# Fitting a minibinder to an archaeal exosome protein

How does a small helical protein grip a surface where hydrophobic side chains lie among charged ones? Burying the first kind is favorable, but covering the second takes away their water. That was the problem posed by this site on an exosome protein from a Desulfurococcaceae archaeon.

Target sequence: MANSREIKRRKVEVSHVEITAFCHATEDCSRVEYSMKNLLPEDLRLKLSPVVKQEKGYYGNPIVIMTLRVDDSPLALSIVKYVASRLEESEKRILRITSSLRYDSREKKFTMRFSKQSLFRDKFTLADTDDIVKFTIYLKNIKSQRELDEFLIENNLVA

Starting binder, 68 residues: MRTLAERLAERLRQRRPDLPAETAEELGRRLAAFLGALRERGSRVFEVIRTPEDFERILDRAIELLDQ

Backbone model:
Amino acid sequence: MANSREIKRRKVEVSHVEITAFCHATEDCSRVEYSMKNLLPEDLRLKLSPVVKQEKGYYGNPIVIMTLRVDDSPLALSIVKYVASRLEESEKRILRITSSLRYDSREKKFTMRFSKQSLFRDKFTLADTDDIVKFTIYLKNIKSQRELDEFLIENNLVA
Amino acid sequence: MRTLAERLAERLRQRRPDLPAETAEELGRRLAAFLGALRERGSRVFEVIRTPEDFERILDRAIELLDQ
């Protein structure tokens, strides 16, 4: 007769996303920006631009840090879905078996590292090296590894 | 004598005998490279990996995700 109602759980949501890359002294930063923007749906590439900051590296060499941040939660989710649509099954399998090691539970963020060179060629290849474009998904309403797994599956980020 | 990638591939095949051998070998190589990169970056995950058994627990968890 009457259904027991569970306490409504707030669903895991994307809070915001960040795309981050270094531009080294020997690189053309417009090409790095192009690689970063290939993570965005085409209709957003002219609307969004990274913030560019110059910093000092470990030995005082100049390093340019480029950061593209999207705080609008629905827009951030659309970027996540775009990235998911571009990942091949082999990359999604790698994400599945490494997912707990890509998640920082203190900051509630899930990080993917893409080959900068592959992104320039519009190919979404996960990389384990230091010359990458970093895509970071910040989450809210997340309490457990199980909820992370559900989020990744629901958004087609893993296979 | 066996590389990490080879050990990972063997365990993947044991847990998922339905995976093609070349898929298990590819996953083993990719996971080994990923773990090596985490170690080189000084990832906090390696602050808690102090014994071979700690490493095996991480590996078993990764493989369990494939079984789901």
């Amino acid at each position: 007769m009457a259904n027991s109602r569970e306490i409504k759980r707030r669903k895991v949501e994307v809070s915001h996303v960040e795309i981050t890359a270094f531009c080294h002294a020997t690189e053309d930063c417009s090409r790095v920006e192009y690689s970063m923007k290939n993570l965005l749906p085409e209709d957003l590439r002219l609307k969004l631009s990274p913030v560019v900051k110059q910093e000092k590296g470990y030995y005082g060499n100049p390093i340019v840090i480029m950061t593209l941040r999207v705080d609008d939660s629905p827009l951030a989710l659309s970027i996540v879905k775009y990235v998911a649509s571009r990942l091949e099954e082999s990359e999604k399998r790698i994400l599945r078996i490494t997912s707990s090691l890509r998640y920082d539970s203190r900051e509630k963020k899930f990080t993917m590292r893409f080959s900068k060179q592959s992104l320039f060629r519009d190919k979404f290849t996960l990389a384990d090296t230091d010359d990458i474009v970093k895509f970071t998904i910040y989450l809210k309403n997340i309490k457990s590894q199980r909820e992370l797994d559900e989020f990744l599956i629901e958004n087609n980020l893993v296979a | 004598m066996r590389t990490l990638a080879e050990r990972l591939a063997e365990r993947l095949r044991q847990r998922r005998p339905d995976l093609p051998a070349e898929t298990a070998e590819e996953l083993g190589r990719r996971l080994a490279a990923f773990l090596g990169a985490l170690r080189e970056r000084g990832s906090r995950v390696f602050e808690v990996i102090r014994t071979p058994e700690d490493f095996e627990r991480i590996l078993d968890r990764a493989i369990e995700l494939l079984d789901q």

Nothing here was measured: the structures were predicted, and each change was judged by how the computed interface responded. Every variant was made from, and compared with, the best design so far.

## Helices 2 and 4 across the site

We began with F34V in binder helix 2, where the phenylalanine lay against the target's T98, L101 and R102. Predicted affinity was far lower, and the binder could no longer be placed reliably. Valine probably lacked the reach to cover that patch, so F34 stayed.

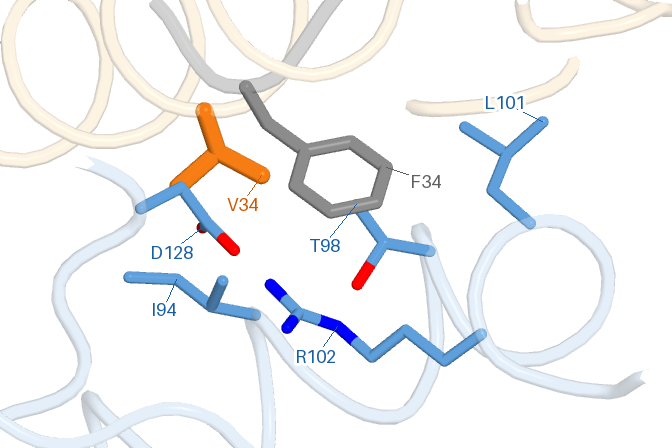
F34V near the target's T98, L101 and R102, with the old side chain gray, the new one orange and target residues blue. These views use one predicted model apiece and draw its polar contacts as dashes; only those that persist from model to model count as bonds in the text.

Next came R41Q, also in helix 2, replacing an arginine that rested against the target's R113, positive beside positive. The modelled interface deteriorated sharply, leaving no trustworthy arrangement. Removing a repulsion might have been expected to help, and the contacts did not explain the loss. R41 remained.

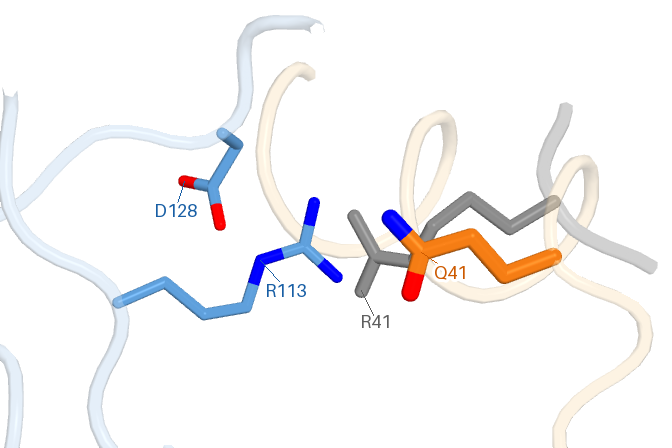
R41Q beside the target's R113 and D128.

In helix 4, L65V shortened a leucine that touched the target's R96 and hydrogen-bonded to it through the backbone. Predicted affinity was far higher, and the change was kept. The valine nestled against target R93, R96 and I97. Elsewhere, binder R61 gained a hydrogen bond to the R96 backbone and binder I49 reached target L101, while binder L66 left I97. The shorter side chain seemingly let the helix settle differently.

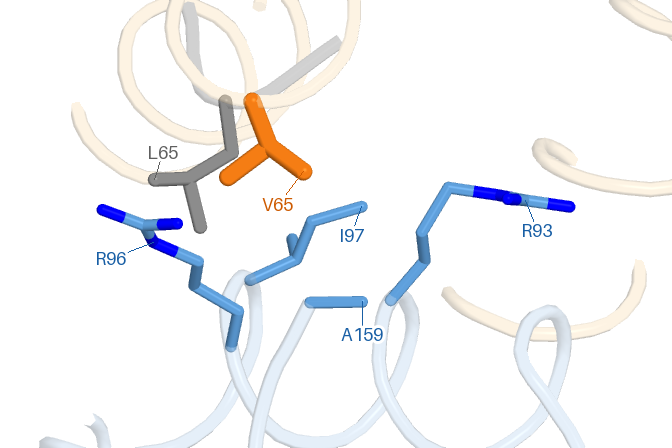
L65V among the target's R93, R96 and I97, with the old binder laid onto the new pose.

F34Y+L38M altered both the ring over the target's T98, L101 and R102 and a neighboring leucine that touched L101. The modelled interface deteriorated badly, and no dependable pose emerged. This discarded variant alone could not show whether the hydroxyl, the methionine or both were responsible.

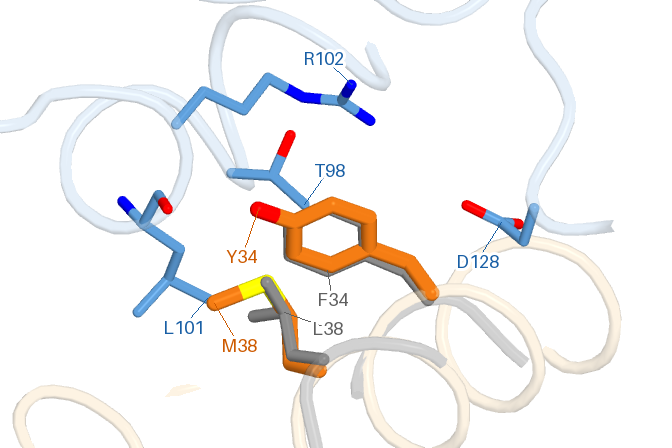
F34Y+L38M near the target's T98, L101, R102 and D128.

F34D put a carboxylate where the ring had met the same patch, including target R102. Predicted affinity was much lower, with the binder's position left uncertain. Any attraction to the arginine apparently could not replace the broad nonpolar surface, and F34 was retained.

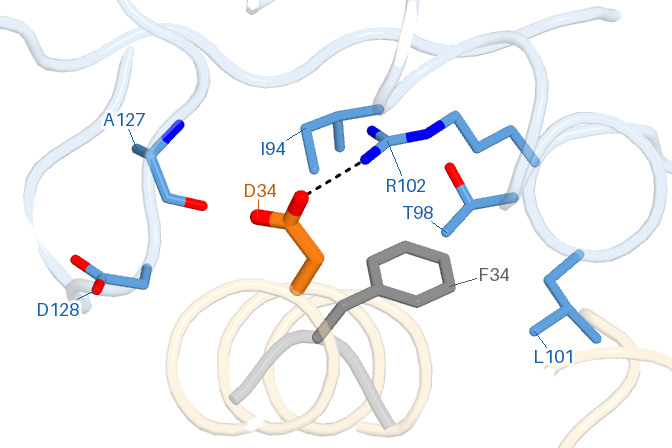
F34D near the target's T98, L101 and R102.

## The surface around the target's L101

V48K+D67N changed a helix 3 valine that touched the target's L101 and a helix 4 aspartate with no consistent target contact. The modelled interface improved, and both changes were carried forward. K48 still lay along L101 and added hydrogen bonds to the backbone of target S100 and Y103, while N67 stayed uninvolved. Lysine's hydrocarbon stem and polar tip could suit such a spot, but neither change was tested alone.

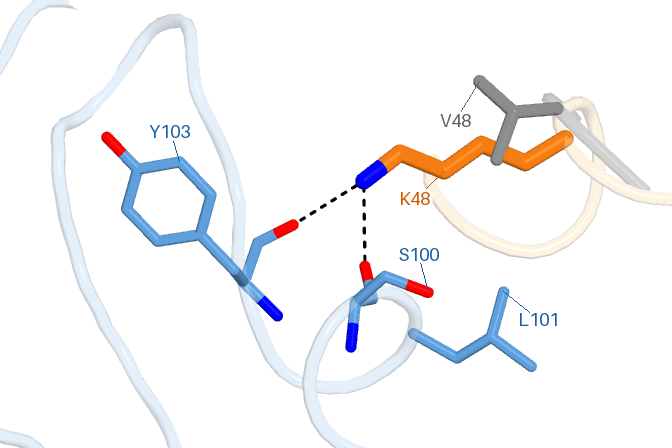
V48K beside the target's S100, L101 and Y103.

I58L moved the branch point of a helix 4 side chain that contacted the target's L101. Predicted affinity was higher, making this the best design so far. The leucine now leaned toward target I97. Size and hydrophobicity were unchanged, so the gain plausibly came from shape, or from leucine's greater preference for helices.

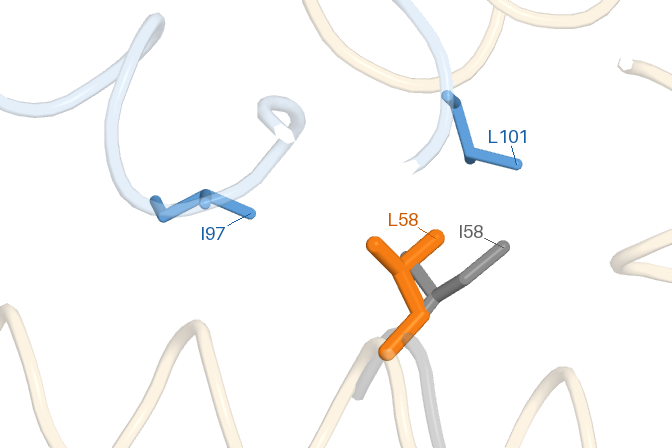
I58L beside the target's I97 and L101.

F34Y was then tried by itself, at a ring that now touched the target's D128 as well as T98, L101 and R102. The modelled interface deteriorated severely, with no credible placement, and the variant was dropped. One hydroxyl was enough, perhaps because it crowded the patch or was buried without a partner.

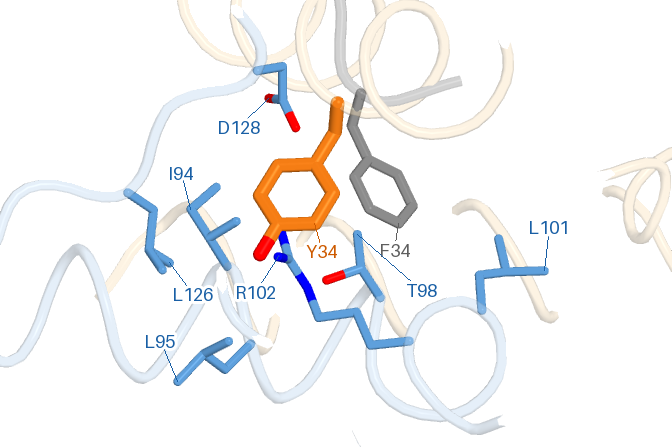
F34Y near the target's T98, L101, R102 and D128, with the variant laid onto the earlier design's pose.

Back in helix 3, V45N replaced a valine lying against the target's L101 and D104. Predicted affinity was higher, and the asparagine was adopted. It kept the L101 contact and hydrogen-bonded to the backbone of target L101 and Y103, although binder L38 lost touch with L101. The amide probably satisfied backbone groups that valine could only cover, where the target's helix gave way to a loop.

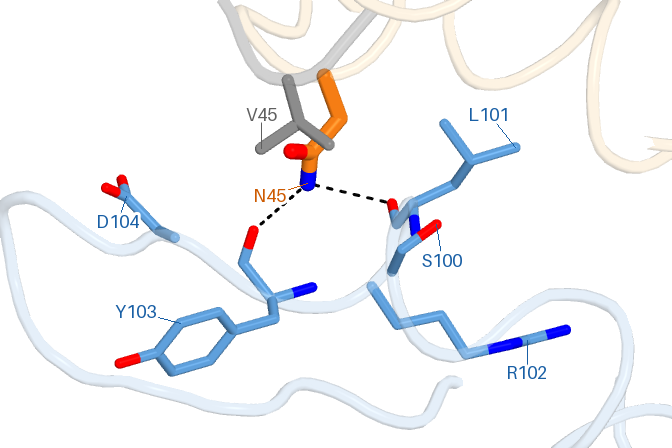
V45N beside the target's L101, Y103 and D104.

## From the target's D128 to its I97

A37S added a hydroxyl to a helix 2 alanine adjoining the target's D128. Predicted affinity was essentially unchanged, so the alanine stayed. Serine made the same contact without gaining a hydrogen bond, and binder E40 came near the like-charged target D130. Either small residue seemed to fit at this edge.

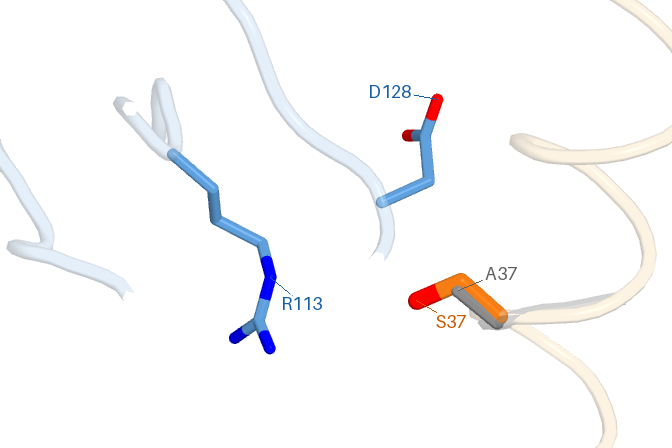
A37S near the target's D128 and R113.

V65W placed a large ring where valine sat among the target's R93, R96 and I97. Predicted affinity was far lower. Tryptophan touched those same residues, but binder R61 lost its contact with I97. The bulk probably disturbed the seating of helix 4, consistent with valine's advantage over leucine, and V65 was kept.

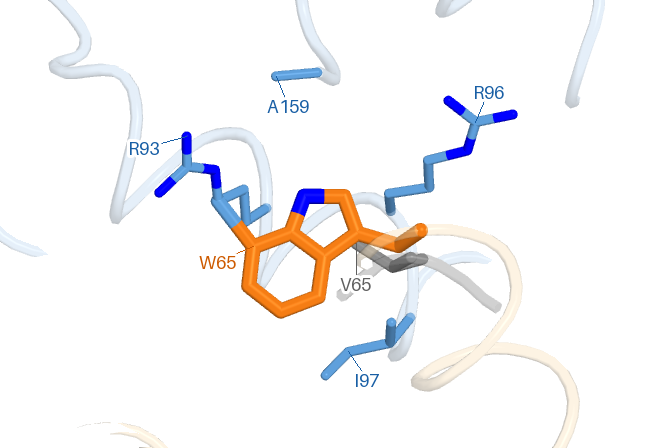
V65W among the target's R93, R96 and I97.

In helix 2, L31Q swapped a leucine resting on the target's I97 for a polar residue of similar size. The modelled interface deteriorated drastically, and the complex had no reliable pose. An amide would probably have lost its water against isoleucine with nothing to bond to, so L31 remained.

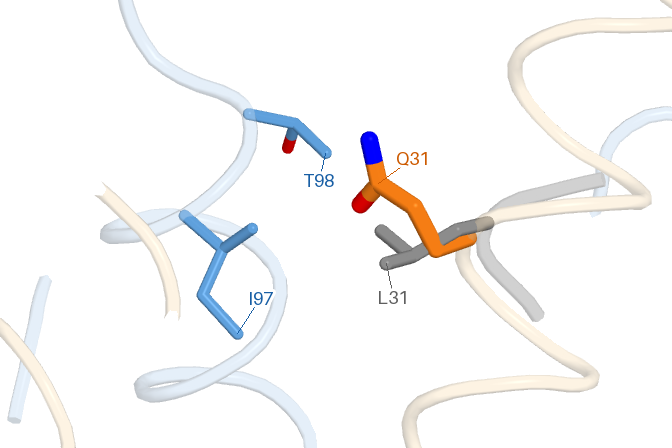
L31Q near the target's I97 and T98.

A37S+L58F combined the serine at the alanine next to target D128 with a ring in place of L58, which by now only grazed target I97 and L101. The modelled interface held about level, and the pair was not adopted. S37 still met D128, F58 lay against target I97, T98 and L101, and binder L38 regained L101. Since A37S alone had been neutral, the ring appeared tolerated, but its extra contact brought no clear gain.

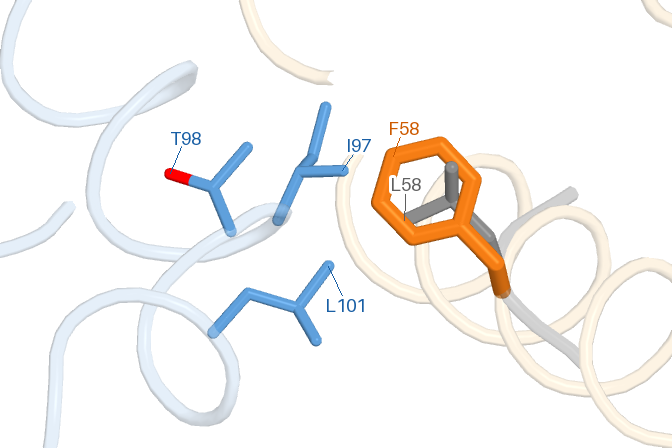
L58F beside the target's I97, T98 and L101.

## Helices 3 and 4 against the target's I97 and L101

A62F enlarged a helix 4 alanine that faced the target's I97. Predicted affinity was much lower, and A62 stayed. The ring reached both I97 and L101, but binder L27 lost I97 and binder K48 lost its hydrogen bond to target Y103. It may have acted as a wedge, displacing contacts some distance away.

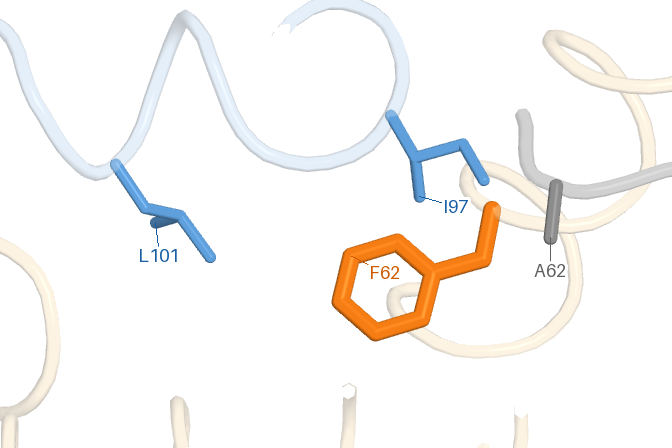
A62F beside the target's I97 and L101.

N45D exchanged an amide for a carboxylate at the residue that touched target L101 and bonded to the L101 and Y103 backbone. The modelled interface deteriorated, so N45 was retained. Aspartate still touched L101, but the hydrogen bonds were gone. Asparagine can donate to backbone carbonyls, whereas charged aspartate and valine cannot, which likely explained its advantage over both.

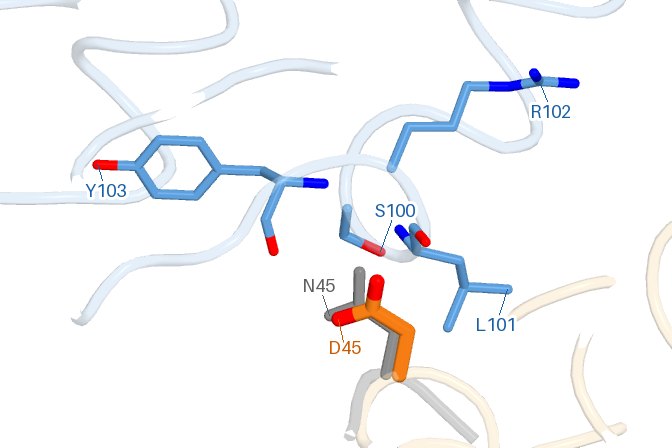
N45D near the target's L101 and Y103.

A33R+A62L enlarged two alanines, one in helix 2 beside the target's D128 and the other against its I97. Predicted affinity was far lower, and the pair was rejected. R33 merely brushed D128, forming no salt bridge. L62 touched I97, but binder L27 again lost that contact. Crowding at position 62 would fit the A62F result, although the arginine's share could not be separated.

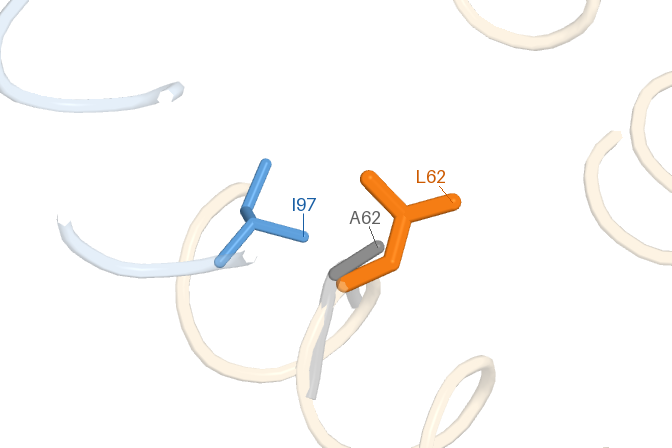
A62L beside the target's I97.

## What this target asks of a binder

The best design overall carried V45N, V48K, I58L, L65V and D67N. Its predicted affinity was far higher than that of the start, and its interface was modelled with confidence.

Final binder: MRTLAERLAERLRQRRPDLPAETAEELGRRLAAFLGALRERGSRNFEKIRTPEDFERLLDRAIEVLNQ

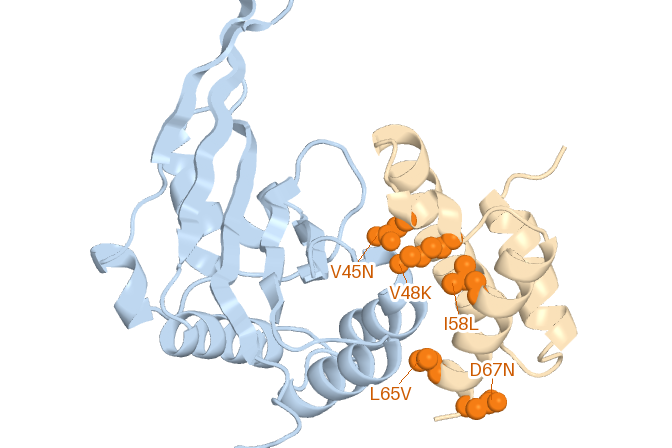
The whole final complex, with the target pale blue, the binder pale orange and side chains that differ from the start as orange spheres.

The predictions favored a closely fitted hydrophobic center. Binder F34 covered the target's T98, L101 and R102, while binder L31, A62 and V65 gathered around its I97. Position 58 preferred leucine to isoleucine and seemed to have room for phenylalanine.

Where the target's helix ended, they favored hydrogen-bond donors that could reach its backbone: asparagine at binder position 45 and, less certainly, lysine at 48. At the rim, position 37 accepted alanine or serine, and arginine at 41 was preferred to glutamine despite the target's nearby R113.

The changes to avoid, by these predictions, were shrinking F34 or making it polar, putting a polar residue at 31 or a negative charge at 45, and adding bulk at 62 or 65.